The binder covers a surface of the target, a HEPN domain-containing protein from Eubacteriales, where a hydrophobic helix end runs into a loop and acidic side chains lie nearby. The binder is a nanobody, numbered sequentially along its chain. All structures and binding effects are predictions from computer models, not measurements.

Target sequence: MNFDQIYYASGQHKEHFLALVNTKKSNESGYYSAYYILTSSKEIWSLAKKHTQLEEIDFDKILGHGLVSSYKSLVLLAQHLFMASDCFDLDRALESWDQPSYSVALQAIKLRWSLSRDSSEDF

Starting nanobody: QVKLQESGGGLVQPGESLTLSCAVSVRVSSIKNLGWYRQAPGKQREMVASIRQSGSTDYLDSVKGRFTVSRDNTKNTVKLQMNSLKPEDTAIYYCNAIRVLGGEESEYWGQGTQVTVSS

Folding the sequences together gives this model.
Amino acid sequence: MNFDQIYYASGQHKEHFLALVNTKKSNESGYYSAYYILTSSKEIWSLAKKHTQLEEIDFDKILGHGLVSSYKSLVLLAQHLFMASDCFDLDRALESWDQPSYSVALQAIKLRWSLSRDSSEDF
Amino acid sequence: QVKLQESGGGLVQPGESLTLSCAVSVRVSSIKNLGWYRQAPGKQREMVASIRQSGSTDYLDSVKGRFTVSRDNTKNTVKLQMNSLKPEDTAIYYCNAIRVLGGEESEYWGQGTQVTVSS
Repeated sequence: MNFDQIYYASGQHKEHFLALVNTKKSNESGYYSAYYILTSSKEIWSLAKKHTQLEEIDFDKILGHGLVSSYKSLVLLAQHLFMASDCFDLDRALESWDQPSYSVALQAIKLRWSLSRDSSEDF
Repeated sequence: QVKLQESGGGLVQPGESLTLSCAVSVRVSSIKNLGWYRQAPGKQREMVASIRQSGSTDYLDSVKGRFTVSRDNTKNTVKLQMNSLKPEDTAIYYCNAIRVLGGEESEYWGQGTQVTVSS
């Protein structure tokens, strides 16, 4: 998958995501989909940055902050895509997401699915 | 790699209570599903109780209302409170964890603790 050609919510989203992908050595699709969501807005990334050290993501610490429902639902989706947590509720998420948050969610799901396949399809 | 260590087993009389504890070598909040299985001599291993990340629980029908599974994120433990014990509950009890990291699932087992309810 070409990370320069996917949807980004902002230039900062792209910058932070690519920086994280280039400095983390994980190849697992659940890591990329979670990183994509966690960098998707300043509000989320400012809370998540100190809890995504090395190859660990501490979702309990991130979710312990006062996130508005739209961002909280995005972080819960990241947790689901990363560790198969049963805390994500799609109906609640769809009620809370505006168009940009919905687009981020869809792209994260695409990343999770596409990267779990043989990457030779990209060439 | 997740290591699981059970404790709290023993010999009790019918109607008594026991608390099993399982120490988990990683944050329990990073585990998709934690639970307890048991195996009696000559029988298949069966799920007794499980708890998911949300706090949602499932129980074997024959233990509902008598057994309670819980976890403690601070102490990194999962516990099984067993009340109103019956001879039929005699078994080796195993702690079980299903962990998913970045989409990759792994399953882990403890070495088991014996619970014996005298008849």

At the start, CDR3 lies against target F82, M83 and A84, CDR2 meets the loop around target D86, and CDR1 reaches target E56, D58 and D60. Each trial is compared with the reference, the best design up to that point.

Trial 1 makes the CDR1 mutation S29->A, at a serine that hydrogen-bonds to target D60. The prediction is a gain for binding. A29 rests against D60, and binder R27 acquires a salt bridge to that aspartate while coming near the like charge of target K61. Removing the hydroxyl may free D60 to pair with the arginine. The mutation is carried forward.

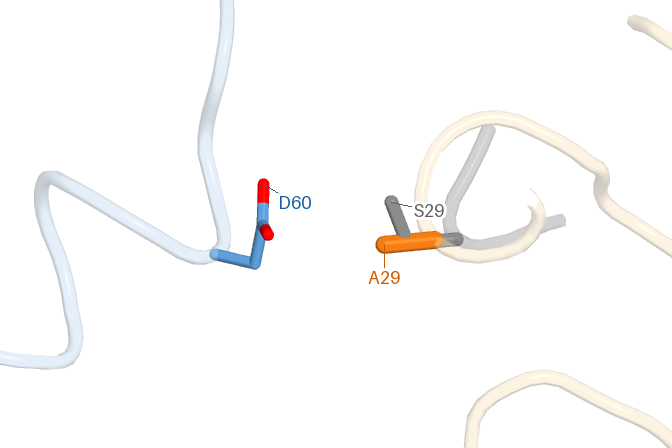
S29->A beside target D60, with the old side chain in gray, the new one in orange and the target in blue. Only one of the repeated predictions is pictured each time, with dashes for its possible hydrogen bonds; the text goes by what most predictions agree on, which may be fewer bonds.

Trial 2 tests V100->K in CDR3, where the valine sits against target M83 and A84. Upon this mutation, the complex is expected to form far less readily. K100 keeps the M83 contact but loses A84 and approaches target R112, while binder G103 loses its backbone hydrogen bond to target F82. A charge probably suits this nonpolar site poorly, especially near an arginine.

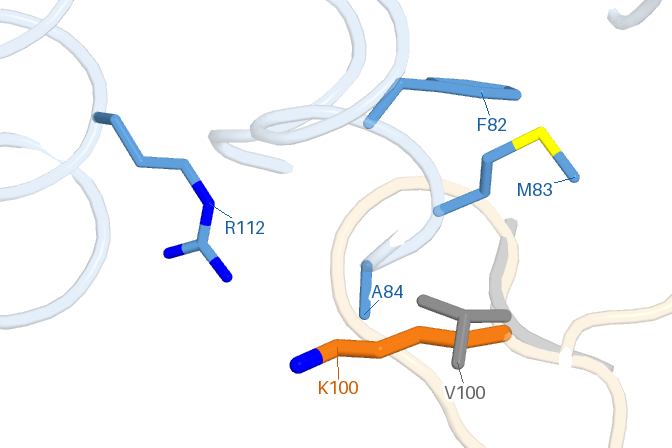
V100->K with target F82, M83, A84 and R112.

Trial 3 introduces S54->P in CDR2. The serine lies against target D86 and forms both backbone and side-chain hydrogen bonds with it. The change seems to hurt predicted binding severely. The variant cannot be placed reliably on the target, so its contacts are unknown. Proline has neither a hydroxyl nor an amide hydrogen, which plausibly leaves the aspartate without a donor here.

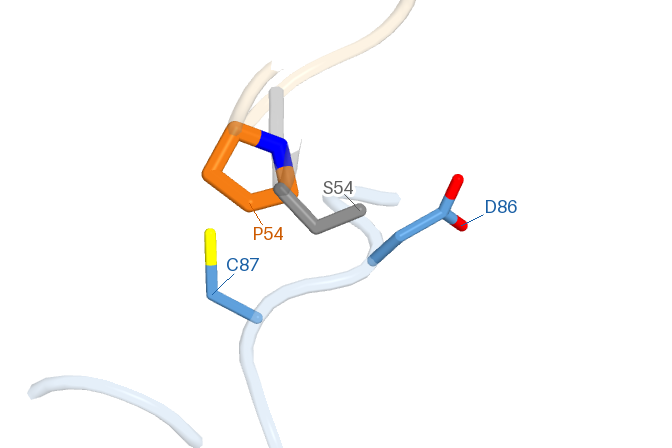
S54->P with target D86 and C87.

Trial 4 examines R52->Y, replacing a CDR2 arginine that contacts target D86 and forms a salt bridge with it. Predicted affinity for the target improves. Y52 still lies against D86, without the salt bridge, and binder Q53 loses contact with target S85. These contacts do not explain the gain, although a stiffer aromatic side chain might steady the loop. The reference now carries S29->A/R52->Y.

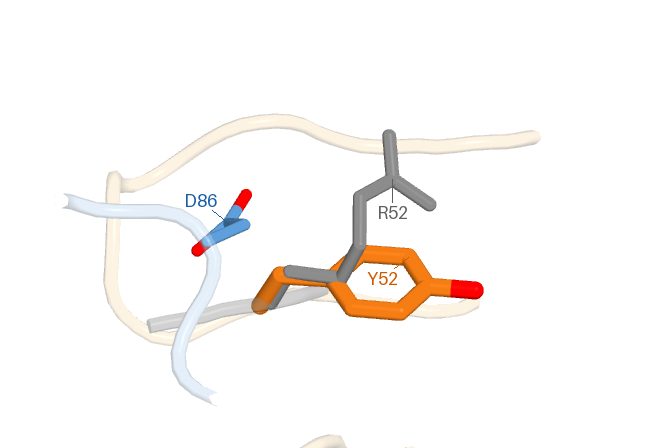
R52->Y beside target D86.

Trial 5 applies V100->Q to the CDR3 valine that meets target M83 and A84. By the model's account, this is a large loss for binding, and no dependable arrangement of the complex emerges. Since neutral glutamine fares badly, as lysine does, charge repulsion is unlikely to be the whole explanation. The site appears to prefer a compact hydrophobic side chain to a long polar one.

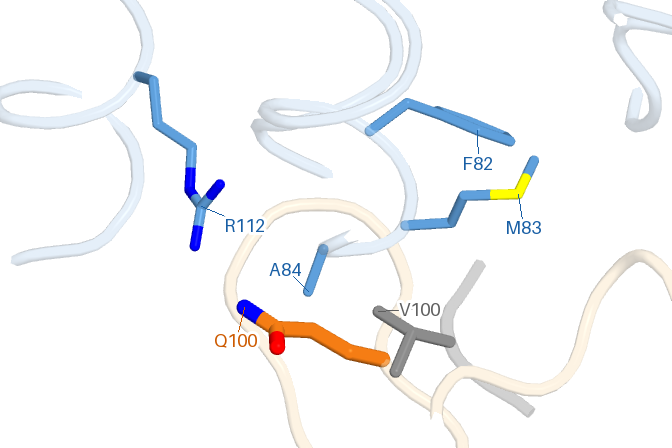
V100->Q with target F82, M83, A84 and R112.

Trial 6 makes L101->P in CDR3, where the leucine leans on target F82. With proline in place, the modelled complex forms much less readily. P101 only grazes target Y31 and F82, and binder R27 is no longer near target K61. Reduced hydrophobic contact with the phenylalanine is a likely cause, perhaps compounded by the constraint proline puts on the loop.

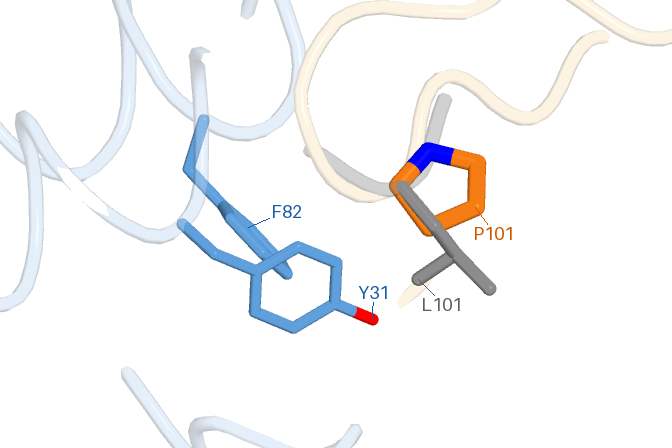
L101->P with target Y31 and F82.

Trial 7 tests Q53->R in CDR2. In the reference, the glutamine touches target M83 and makes a backbone hydrogen bond to target D86. The mutation appears to do considerable harm to computed binding. The variant's position on the target is uncertain, leaving no contacts to interpret. Arginine might seem suited to a nearby aspartate, but its length and charge may fit poorly beside the methionine.

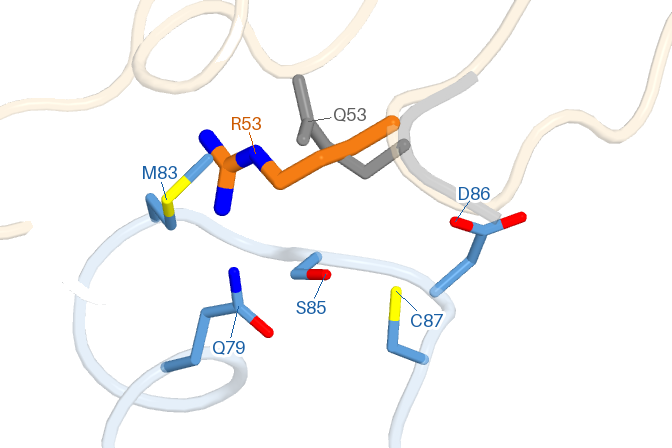
Q53->R laid onto the earlier design's pose, with target Q79, M83, S85, D86 and C87.

Trial 8 introduces S56->D at a CDR2 serine that only brushes target D86. Expected affinity worsens sharply, and the model settles on no clear binding mode. A carboxylate here would probably repel D86 and could disturb the hydrogen bonds that the rest of CDR2 makes to it. Even a marginal contact position can thus be sensitive to what occupies it.

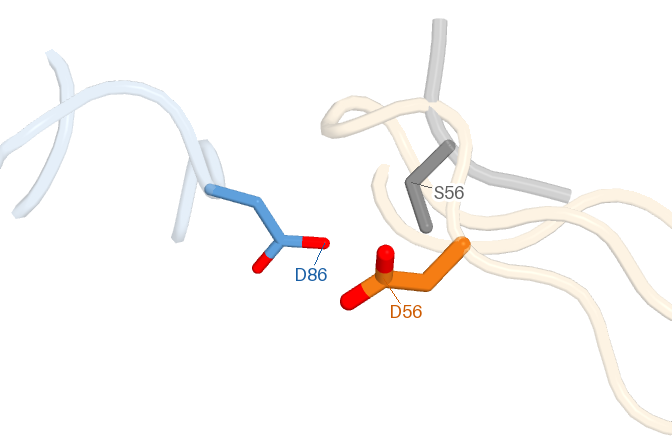
S56->D beside target D86.

Trial 9 examines G103->N in CDR3, where the glycine's backbone hydrogen-bonds to the backbone of target F82. The result is a heavy predicted loss for binding. No trustworthy structure is obtained for the complex. Close approach of the main chains may depend on glycine's small size, or on backbone angles that other residues adopt less easily.

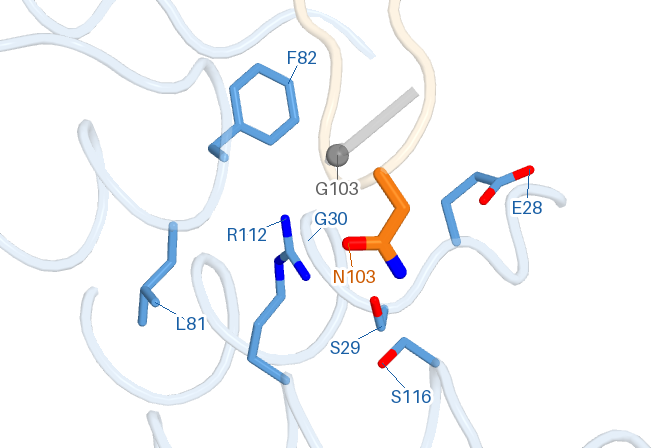
G103->N superposed on the earlier design's pose, with target residues including G30, L81, F82 and R112.

Trial 10 makes K32->Q, at a CDR1 lysine that rests on target A84. After the substitution, the complex is predicted to assemble far less readily. Its geometry is unresolved, and the A84 contact alone does not account for so large an effect. Lysine may contribute through its long aliphatic stem, or through general attraction to an acidic surface.

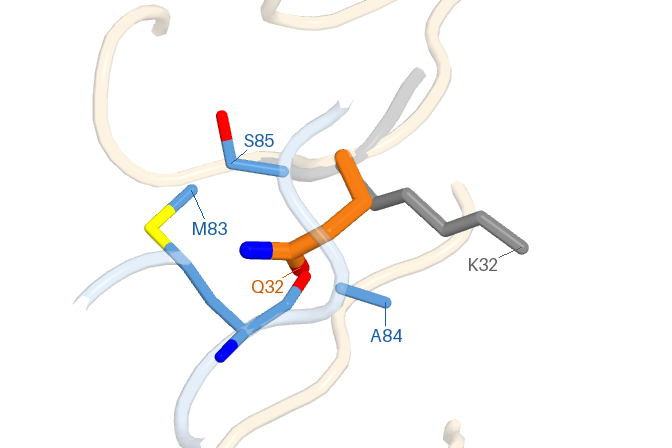
K32->Q placed on the earlier design's pose, with target M83, A84 and S85.

Trial 11 applies L101->F to the CDR3 leucine that contacts target F82. The change seems to hurt greatly in the model. F101 still meets F82, and binder G103 gains a backbone hydrogen bond to target R112. However, binder Q53 shifts from target M83 to S85, and binder A29 and R27 draw away from target D60 and K61, respectively. Taken with the proline result, this suggests that the site needs leucine's shape as well as its hydrophobicity.

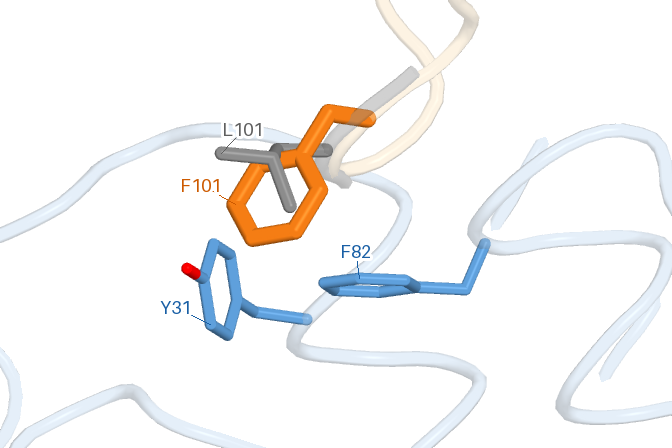
L101->F with target Y31 and F82.

Trial 12 tests G102->Y in CDR3, where the glycine makes main-chain hydrogen bonds with the backbone of target G30 and F82. Computed affinity falls steeply, and the nanobody finds no well-defined position. The glycine lies between these target segments, where there is probably too little room for an aromatic ring without breaking the backbone pairing.

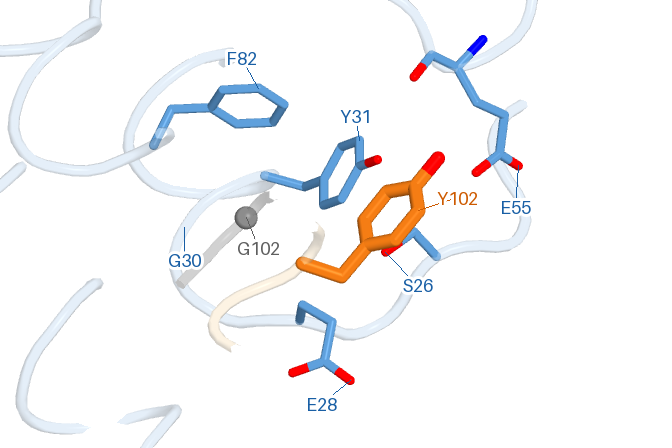
G102->Y laid onto the earlier design's pose, with target residues including E28, G30, Y31 and F82.

Trial 13 introduces R27->V in CDR1. The arginine lies along target D58, forms salt bridges with D58 and D60, and sits near target K61. As modelled, the mutation is a major loss for binding. V27 makes no consistent contact with the target, while binder Q53 picks up target S85. The lost salt bridges apparently outweigh any relief from repulsion by K61.

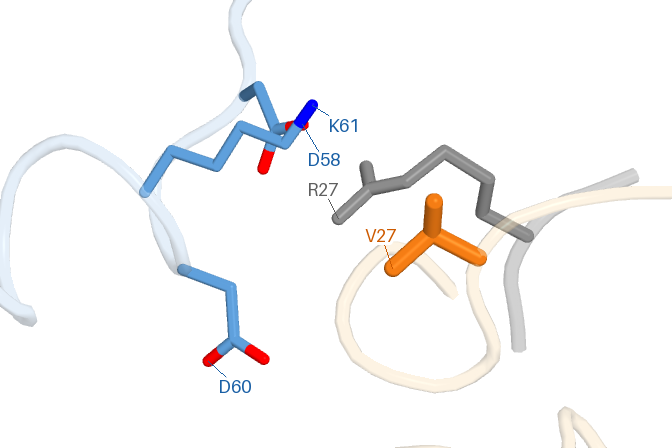
R27->V with target D58, D60 and K61.

Trial 14 examines I31->G, at a CDR1 isoleucine with only a glancing contact to target M83. Upon removal of this side chain, the complex is expected to form much less readily. The model gives no reliable placement, and so slight a contact cannot explain the outcome. The isoleucine may instead support the shape of CDR1, which glycine would leave more flexible.

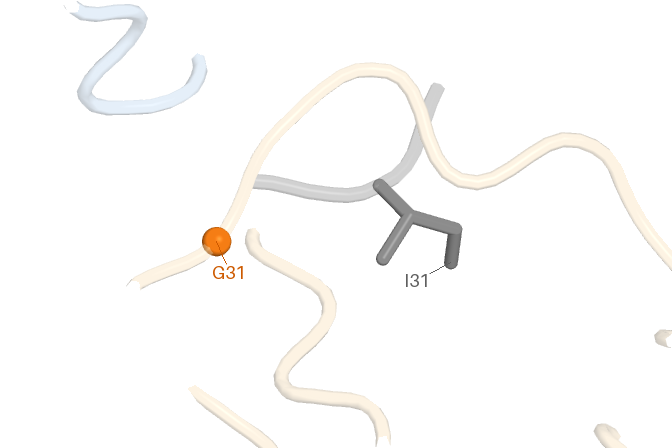
I31->G superposed on the earlier design's pose, with no target residue close enough to be drawn.

Trial 15 makes S54->H, at the CDR2 serine that holds target D86 through backbone and side-chain hydrogen bonds. Predicted affinity worsens substantially. H54 retains the contact and the backbone bond, but the side-chain bond disappears. Binder G103 gains a backbone hydrogen bond to target R112, whereas binder R27, A29 and Q53 part from target K61, D60 and M83, respectively. Both this variant and the proline suggest that a small hydroxyl donor suits D86.

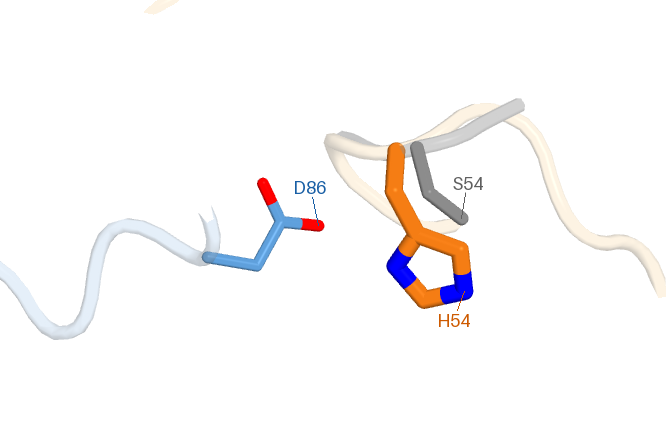
S54->H beside target D86, with the old binder laid onto the new pose.

The best design overall is S29->A/R52->Y. It is predicted to bind better than the starting nanobody, and its interface is modelled with confidence.

Final nanobody: QVKLQESGGGLVQPGESLTLSCAVSVRVASIKNLGWYRQAPGKQREMVASIYQSGSTDYLDSVKGRFTVSRDNTKNTVKLQMNSLKPEDTAIYYCNAIRVLGGEESEYWGQGTQVTVSS

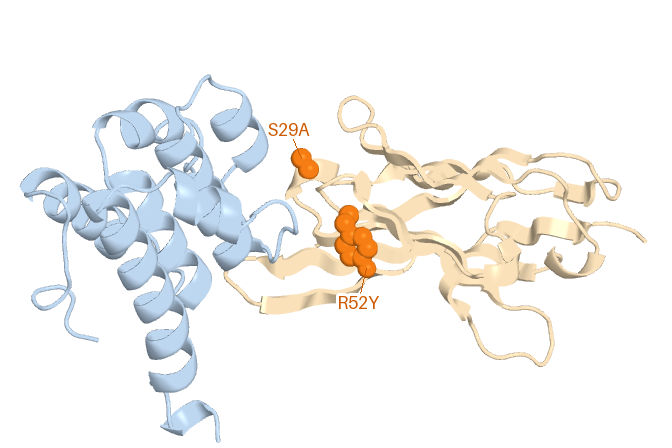
The whole final complex, with the target in pale blue, the binder in pale orange and the side chains changed by S29->A/R52->Y as orange spheres.

Against this target, the predictions favor a CDR3 that fits closely over the hydrophobic patch. Binder V100 and L101 supply aliphatic side chains for target F82, M83 and A84, while G102 and G103 allow backbone pairing with target F82 and, through G102, target G30. The acidic residues call for different partners: binder R27 gives target D58 and D60 a long, positive side chain, with alanine preferred to serine at binder position 29, whereas target D86 is best served by the hydroxyl of binder S54 and by tyrosine over arginine at position 52. Binder I31, K32 and Q53 are worth retaining, although the reasons are less clear.

The predictions disfavor long polar side chains at binder position 100, proline or phenylalanine at 101, added bulk at 102 or 103, loss of the arginine at 27 or the serine at 54, and a negative charge at 56. Nor do they reward positive charge indiscriminately on this acidic surface, since arginine is not the preferred residue at either 52 or 53.